Mutating a minibinder against a cyclophilin-like domain

The target is a cyclophilin-like domain-containing protein from the Terrabacteria group.

Target sequence, possibly a single domain of the protein: MADTMRLMIGEKEVPVTWEDNPSVDALRTLCPLTIQMSMYGGFEQVGALGQNIVRDDKQTTTNYGDIVLYSGNQIVIFYGSNSWAYTKLGHVDLSQQDMRDLLGGGDVSITLQ

Starting minibinder sequence: QLRPLTRRERRRIRRILRRGLRRIGRLAARYPGNEEYQLMHQSAQDNFDLIRNARTDEDFRGWATVFYDRLVIPLQ

Predicted complex (target, then binder):
């Protein structure tokens, strides 16, 4: 059983399927980590890591639940969709309505641990 | 709280964004080995298509805001 990184959105632990890539590995080395997020664009929340980690950006059309790295230094979690260059990190395995309820009503903090 | 954008306002916003799209397209063509420009151009094309086909004011505003912040401003 590999180390499982847990994601809290606010005080709620959410189920995540993580990608198997160097960027997720790098993120694991930063845990425990709390990030202040901000609502952006009406479909995502974005928060700074405070440092750069390895990235492998690809043009990506995202969906609700997606967790991506933007520009090597920002974590983004989606409750809608956008199309941009991102490094995929993982996916929150909740419904679209659950994601909107968690992220669509005001800025949250998240914790990776 | 936000009023709906008029058709004229949406057209003006798209015009601004299209100028940014053309600018990154020229950079990507001039510097074909610059991976950042290639990704920016590809992303801008796909994002502009979302904006052009937006069915709600909310989607238009959200996609246009991100496009402006991530492409237009940095290329100024």
């Amino acid at each position: 059983m590999a180390d499982t990184m847990r994601l809290m959105i606010g005080e709620k632990e959410v189920p995540v399927t993580w990608e198997d890539n160097p960027s997720v590995d790098a993120l694991r080395t930063l845990c425990p980590l709390t990030i202040q997020m901000s609502m952006y664009g009406g479909f995502e929340q974005v928060g700074a890591l405070g440092q750069n980690i390895v990235r492998d950006d690809k043009q990506t059309t995202t969906n609700y639940g997606d967790i991506v790295l933007y520009s090597g230094n920002q974590i983004v979690i989606f409750y809608g969709s956008n199309s941009w260059a991102y490094t995929k990190l993982g996916h929150v395995d909740l419904s679209q309505q659950d994601m909107r309820d968690l992220l669509g009503g005001g800025d949250v903090s998240i914790t990776l641990q | 709280q936000l009023r709906p954008l008029t058709r004229r306002e949406r057209r003006r916003i798209r015009r601004i964004l299209r100028r940014g799209l053309r600018r990154i397209g020229r950079l990507a063509a001039r510097y074909p080995g610059n991976e950042e420009y290639q990704l920016m151009h590809q992303s801008a094309q796909d994002n502009f298509d979302l904006i052009r086909n937006a069915r709600t004011d909310e989607d238009f505003r959200g996609w246009a805001t991100v496009f402006y912040d991530r492409l237009v401003i940095p290329l100024q």

All structures and binding effects described here are inferred by computation, not observed in experiments.

Candidate 1. The mutation R70E replaces an arginine in the binder's third helix that forms a salt bridge with target Glu44, hydrogen-bonds to target Tyr86 and rests against target Tyr70 and Trp84. Per the model, binding moves downward relative to the parent sequence, for now the starting design. Glutamate still touches both rings and hydrogen-bonds to target Tyr70, but the links to Glu44 and Tyr86 disappear. Placing a negative charge near Glu44 probably turns attraction into repulsion.

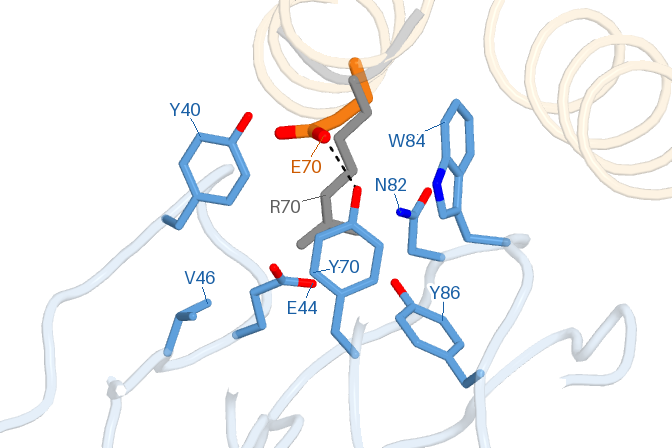
R70E near target Glu44, Tyr70, Trp84 and Tyr86, with the old side chain in gray, the new one in orange and target residues in blue. Dashes in these pictures mark polar contacts in a single prediction; the text follows the consensus of the predictions, so the two can differ.

Candidate 2. A44L enlarges an alanine in the binder's second helix that only grazes target Trp84. With this mutation introduced, predicted affinity falls sharply. The model cannot place the binder with confidence, so any explanation is tentative, but there may be too little room for leucine beside the tryptophan ring.

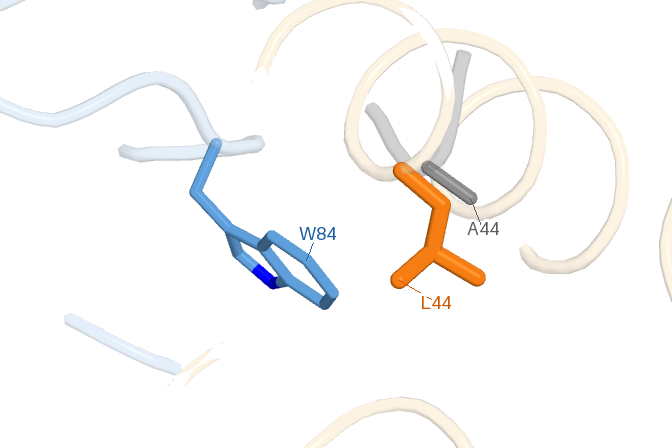
A44L beside target Trp84.

Candidate 3. N47R changes a second-helix asparagine that hydrogen-bonds to target Asn82 and the backbone of Ser83 while lying against Trp84. If it is engineered into the binder, the target is expected to find a much looser partner. No reliable bound arrangement emerges. Arginine is long and charged, and is plausibly hard to accommodate so close to the target's backbone.

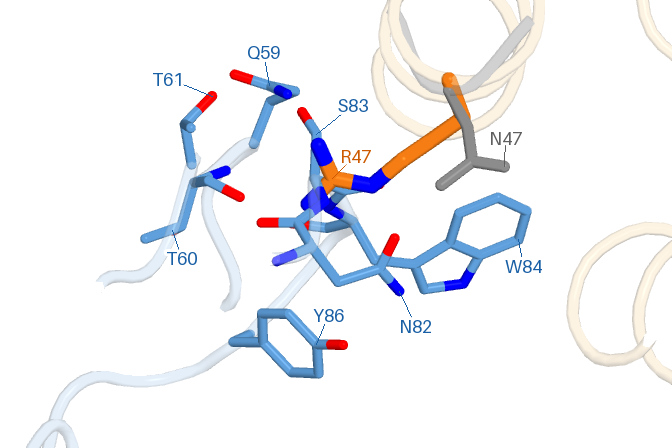
N47R overlaid on the parent's pose, near target Asn82, Ser83 and Trp84.

Candidate 4. N47I puts a hydrophobic side chain at the same binder position, in place of the asparagine that contacts target Asn82, Ser83 and Trp84. Modelled binding moves far below that of the parent sequence, and the docking is again uncertain. Isoleucine branches at its beta carbon, right next to the backbone, and that shape may fit poorly between the helix and the target.

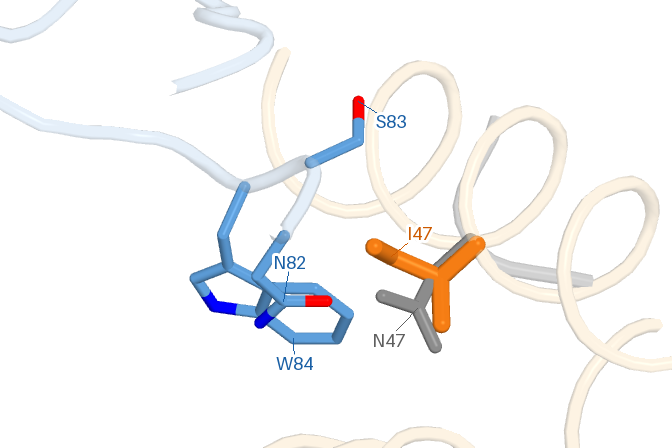
N47I overlaid on the parent's pose, with target Asn82, Ser83 and Trp84.

Candidate 5. V66I adds a carbon to a third-helix valine that sits against target Tyr40 and Phe43. With it introduced, computed affinity falls. Isoleucine keeps Tyr40 but loses Phe43, which binder Asp59 now touches, and binder Asn47 gives up its hydrogen bonds to target Asn82 and Ser83. The extra bulk seems to shift the binder enough to disturb the neighboring helix's contacts.

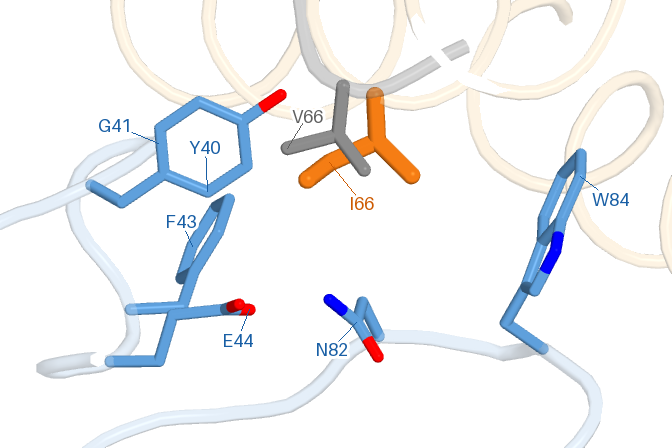
V66I near target Tyr40 and Phe43.

Candidate 6. S43Y, D46N and G62Y come together. In the binder's second helix, Ser43 touches target Trp84 and hydrogen-bonds to the backbone of Ala85, while Asp46 hydrogen-bonds to target Gln59. Gly62, in the third helix, brushes target Gly41 and Phe43. The target is predicted to find this candidate a far looser partner. The model gives no trustworthy complex. Tyrosines in place of such small residues could crowd the interface, though this candidate cannot single out one mutation.

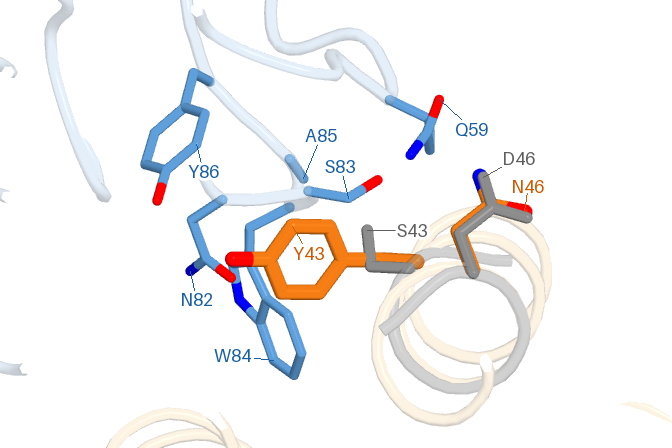
S43Y and D46N overlaid on the parent's pose, near target Gln59, Trp84 and Ala85.

Candidate 7. L71F swaps a third-helix leucine that contacts target Trp84 for an aromatic residue. Per the model, binding drops steeply relative to the parent sequence, and the binder's placement becomes uncertain. Pairing aromatic rings can be favorable, but rigid phenylalanine may not fit the space that leucine fills, either against the target or among the binder's own helices.

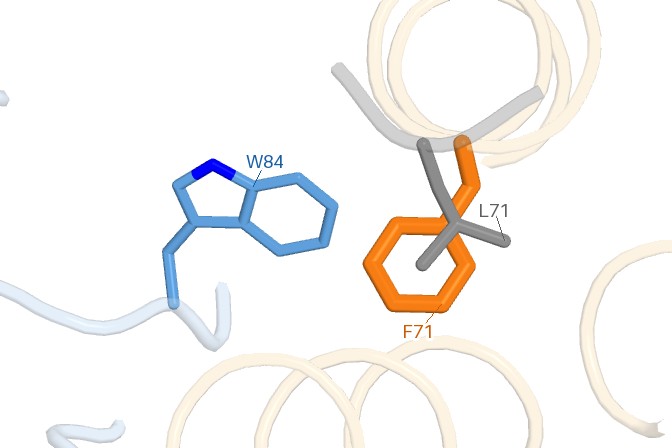
L71F beside target Trp84.

Candidate 8. V66G removes the binder side chain that leans on target Tyr40 and Phe43. With glycine introduced, predicted affinity falls. The residue now only skims target Tyr40 and Trp84. Binder Arg70 gains contact with Tyr40, but binder Asn47 loses its hydrogen bond to target Asn82. Since isoleucine also fares worse, valine's size appears well matched to this aromatic patch, and glycine may loosen the helix besides.

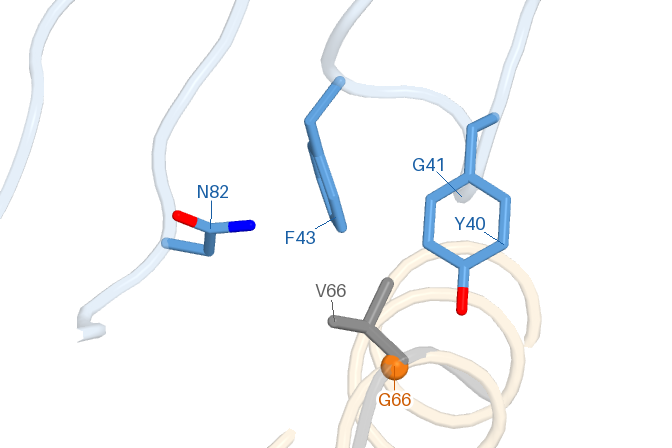
V66G near target Tyr40, Gly41 and Phe43.

Candidate 9. L71E replaces the binder leucine next to target Trp84 with an acidic residue. The target is expected to find this a much looser partner, and no dependable binding mode is found. Burying a charge in hydrophobic surroundings is costly. Together with L71F, this suggests that both shape and nonpolar character matter here, perhaps partly for the binder's own fold.

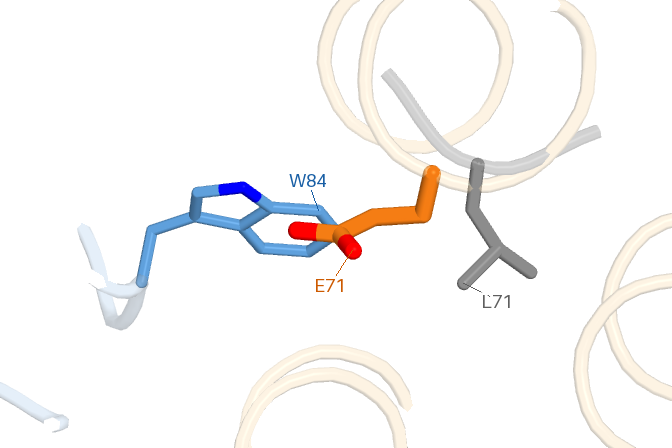
L71E overlaid on the parent's pose, beside target Trp84.

Candidate 10. Q42G, N47S and L50V shorten side chains along the binder's second helix. Gln42 contacts target Gln59, Asn47 contacts target Asn82, Ser83 and Trp84, and Leu50 covers target Asn82 and Ser83. Modelled binding moves downward. Gly42 hydrogen-bonds to Gln59 through its backbone, Ser47 retains only the Trp84 contact, and Val50 has no lasting contact with the target. Reduced coverage is a likely cause, although the mutations' effects cannot be separated.

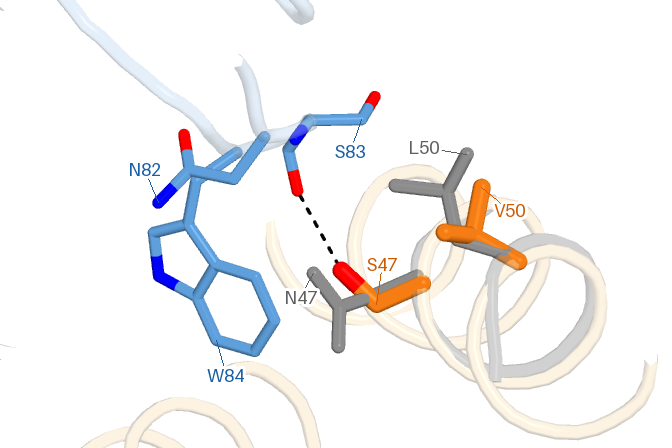
N47S and L50V near target Asn82, Ser83 and Trp84.

Candidate 11. M40L changes a methionine in the binder's second helix that makes no consistent contact with the target. With leucine introduced, predicted affinity rises. Leu40 settles against target Trp84, and being less flexible than methionine, it probably offers the ring a better-defined hydrophobic surface. This candidate becomes the parent sequence.

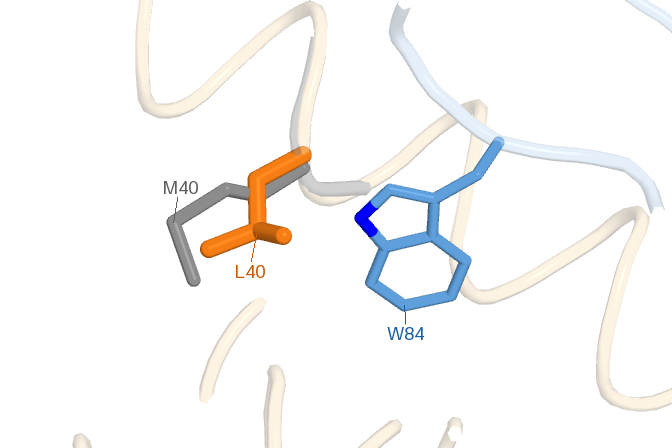
M40L beside target Trp84.

Candidate 12. S43M, N47V and R70I turn polar binder residues hydrophobic. In the new parent, Ser43 hydrogen-bonds to target Gln59 and the Ala85 backbone, Asn47 bonds to target Asn82 and Ser83, and Arg70 engages target Glu44, Tyr70 and Tyr86. Each also touches target Trp84. The target is predicted to find this a far looser partner, with no well-defined complex. The missing salt bridge, extra bulk at position 43 and beta branching at 47 could each contribute.

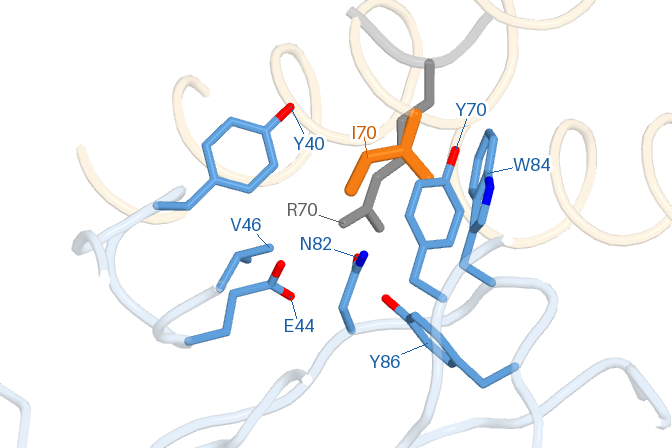
R70I overlaid on the parent's pose, near target Glu44, Tyr70, Trp84 and Tyr86.

Candidate 13. S43N keeps binder position 43 polar while enlarging the serine that touches target Trp84 and hydrogen-bonds to Gln59 and the Ala85 backbone. Per the model, binding moves far downward relative to the parent sequence. Asparagine touches those same residues without hydrogen-bonding to them. Binder Leu39 also loses target Lys58, and binder Asn47 loses its bond to target Asn82. Polarity alone seems insufficient: the site probably needs serine's short reach and well-placed hydroxyl.

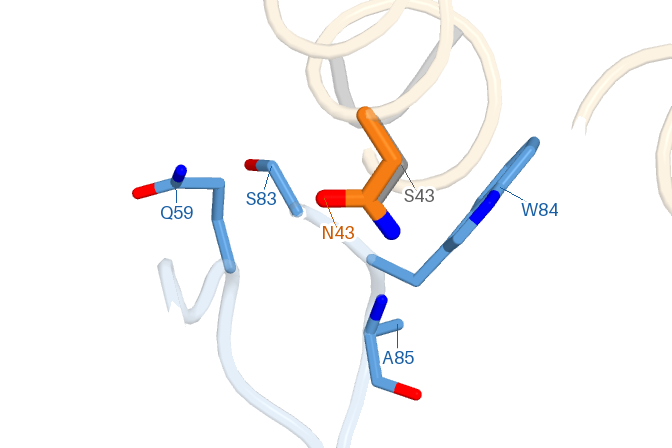
S43N among target Gln59, Ser83, Trp84 and Ala85.

Candidate 14. N47L puts leucine in place of the binder asparagine that hydrogen-bonds to target Asn82 and Ser83 and touches Trp84. With it introduced, predicted affinity rises markedly. Leu47 lies against Trp84 without those hydrogen bonds. Binder Ala44, Asp59 and Trp63 gain contacts with target Trp84, Phe43 and Asn82, respectively, while binder Val66 loses Phe43. Leucine branches at the same carbon as asparagine and favors helices, which may explain why it suits a site where isoleucine does not, though the parent now also carries M40L. N47L joins that mutation in the parent sequence.

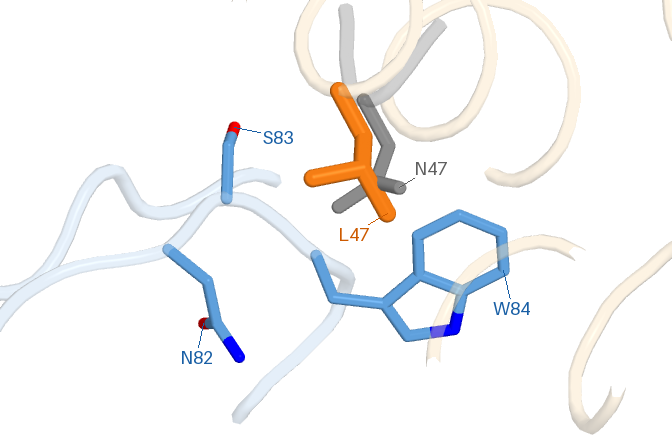
N47L near target Asn82, Ser83 and Trp84.

Candidate 15. G20Y, Q42E and D46G are made together. Gly20, in the binder's first helix, has no regular target contact. Binder Gln42 and Asp46 both touch target Gln59, and Asp46 also hydrogen-bonds to it. The target is expected to find this a tighter partner. Tyr20 stays clear of the target, Glu42 keeps the Gln59 contact, and Gly46 only grazes Gln59 and Ser83. Binder Leu50 gains contact with target Ser83, while binder Leu71 loses Trp84. These contacts do not readily explain the gain, and no single mutation can be credited. All are carried into the parent sequence.

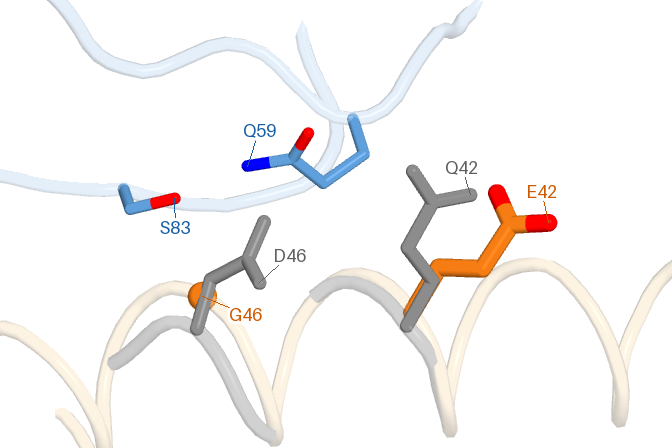
D46G and Q42E near target Gln59 and Ser83.

Candidate 16. S43Y, this time alone, replaces the binder serine that touches target Trp84 and hydrogen-bonds to the Ala85 backbone. Modelled binding moves far below that of the parent sequence, and the binder has no convincing position on the target. As with asparagine, a larger side chain probably cannot sit this close to the target's strand. This mutation may likewise have been enough to account for candidate 6.

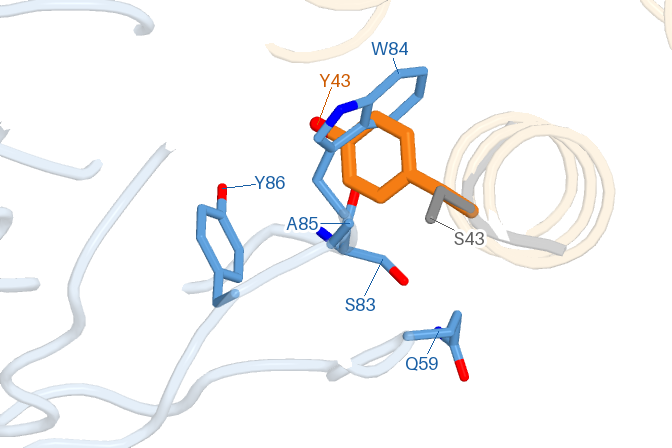
S43Y overlaid on the parent's pose, near target Gln59, Trp84 and Ala85.

The best design overall is candidate 15, which carries G20Y, M40L, Q42E, D46G and N47L. Its interface is modelled with confidence, and it is predicted to bind far better than the starting design.

Final minibinder sequence: QLRPLTRRERRRIRRILRRYLRRIGRLAARYPGNEEYQLLHESAQGLFDLIRNARTDEDFRGWATVFYDRLVIPLQ

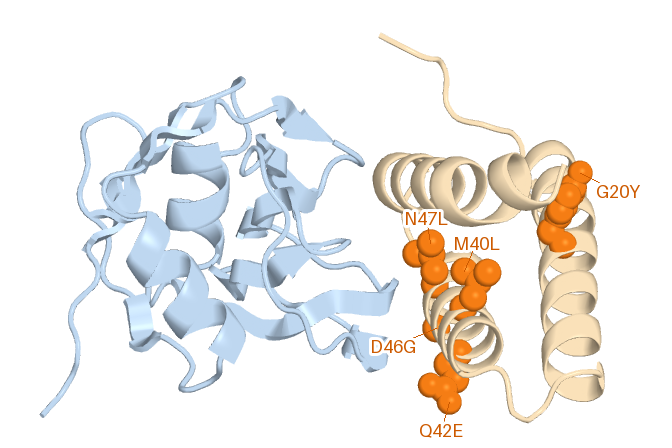
The final complex, with the target in pale blue, the binder in pale orange and the side chains that differ from the start as orange spheres.

The predictions favor a binder that surrounds target Trp84 with closely fitting side chains from its second and third helices. That means leucine at binder positions 40 and 47, a small alanine at 44, and serine at 43 to hydrogen-bond to the target's Ala85 backbone. They also favor arginine at binder position 70, where it pairs with target Glu44 and reaches Tyr70, Trp84 and Tyr86. Valine is preferred at binder position 66, against target Tyr40, and leucine at 71, even though the latter no longer touches Trp84.

Around this center, the final model has binder Leu39 against target Asp57, Lys58 and Ala85, binder Glu42 against target Gln59, and binder Leu50 against target Asn82 and Ser83. Binder Asp59 and Trp63 contact target Phe43, Trp63 also hydrogen-bonds to the target's Ser81 backbone, and binder Asp69 bonds to target Tyr40. None of these is tested by a single mutation, so their individual requirements are less certain.

The predictions argue against added bulk at binder positions 43 and 44, arginine or isoleucine at 47, isoleucine or glycine at 66, a negative charge at 70, and phenylalanine or glutamate at 71. Hydrophobic contact with Trp84 appears able to outweigh hydrogen bonds, but only when the side chain's shape fits the space.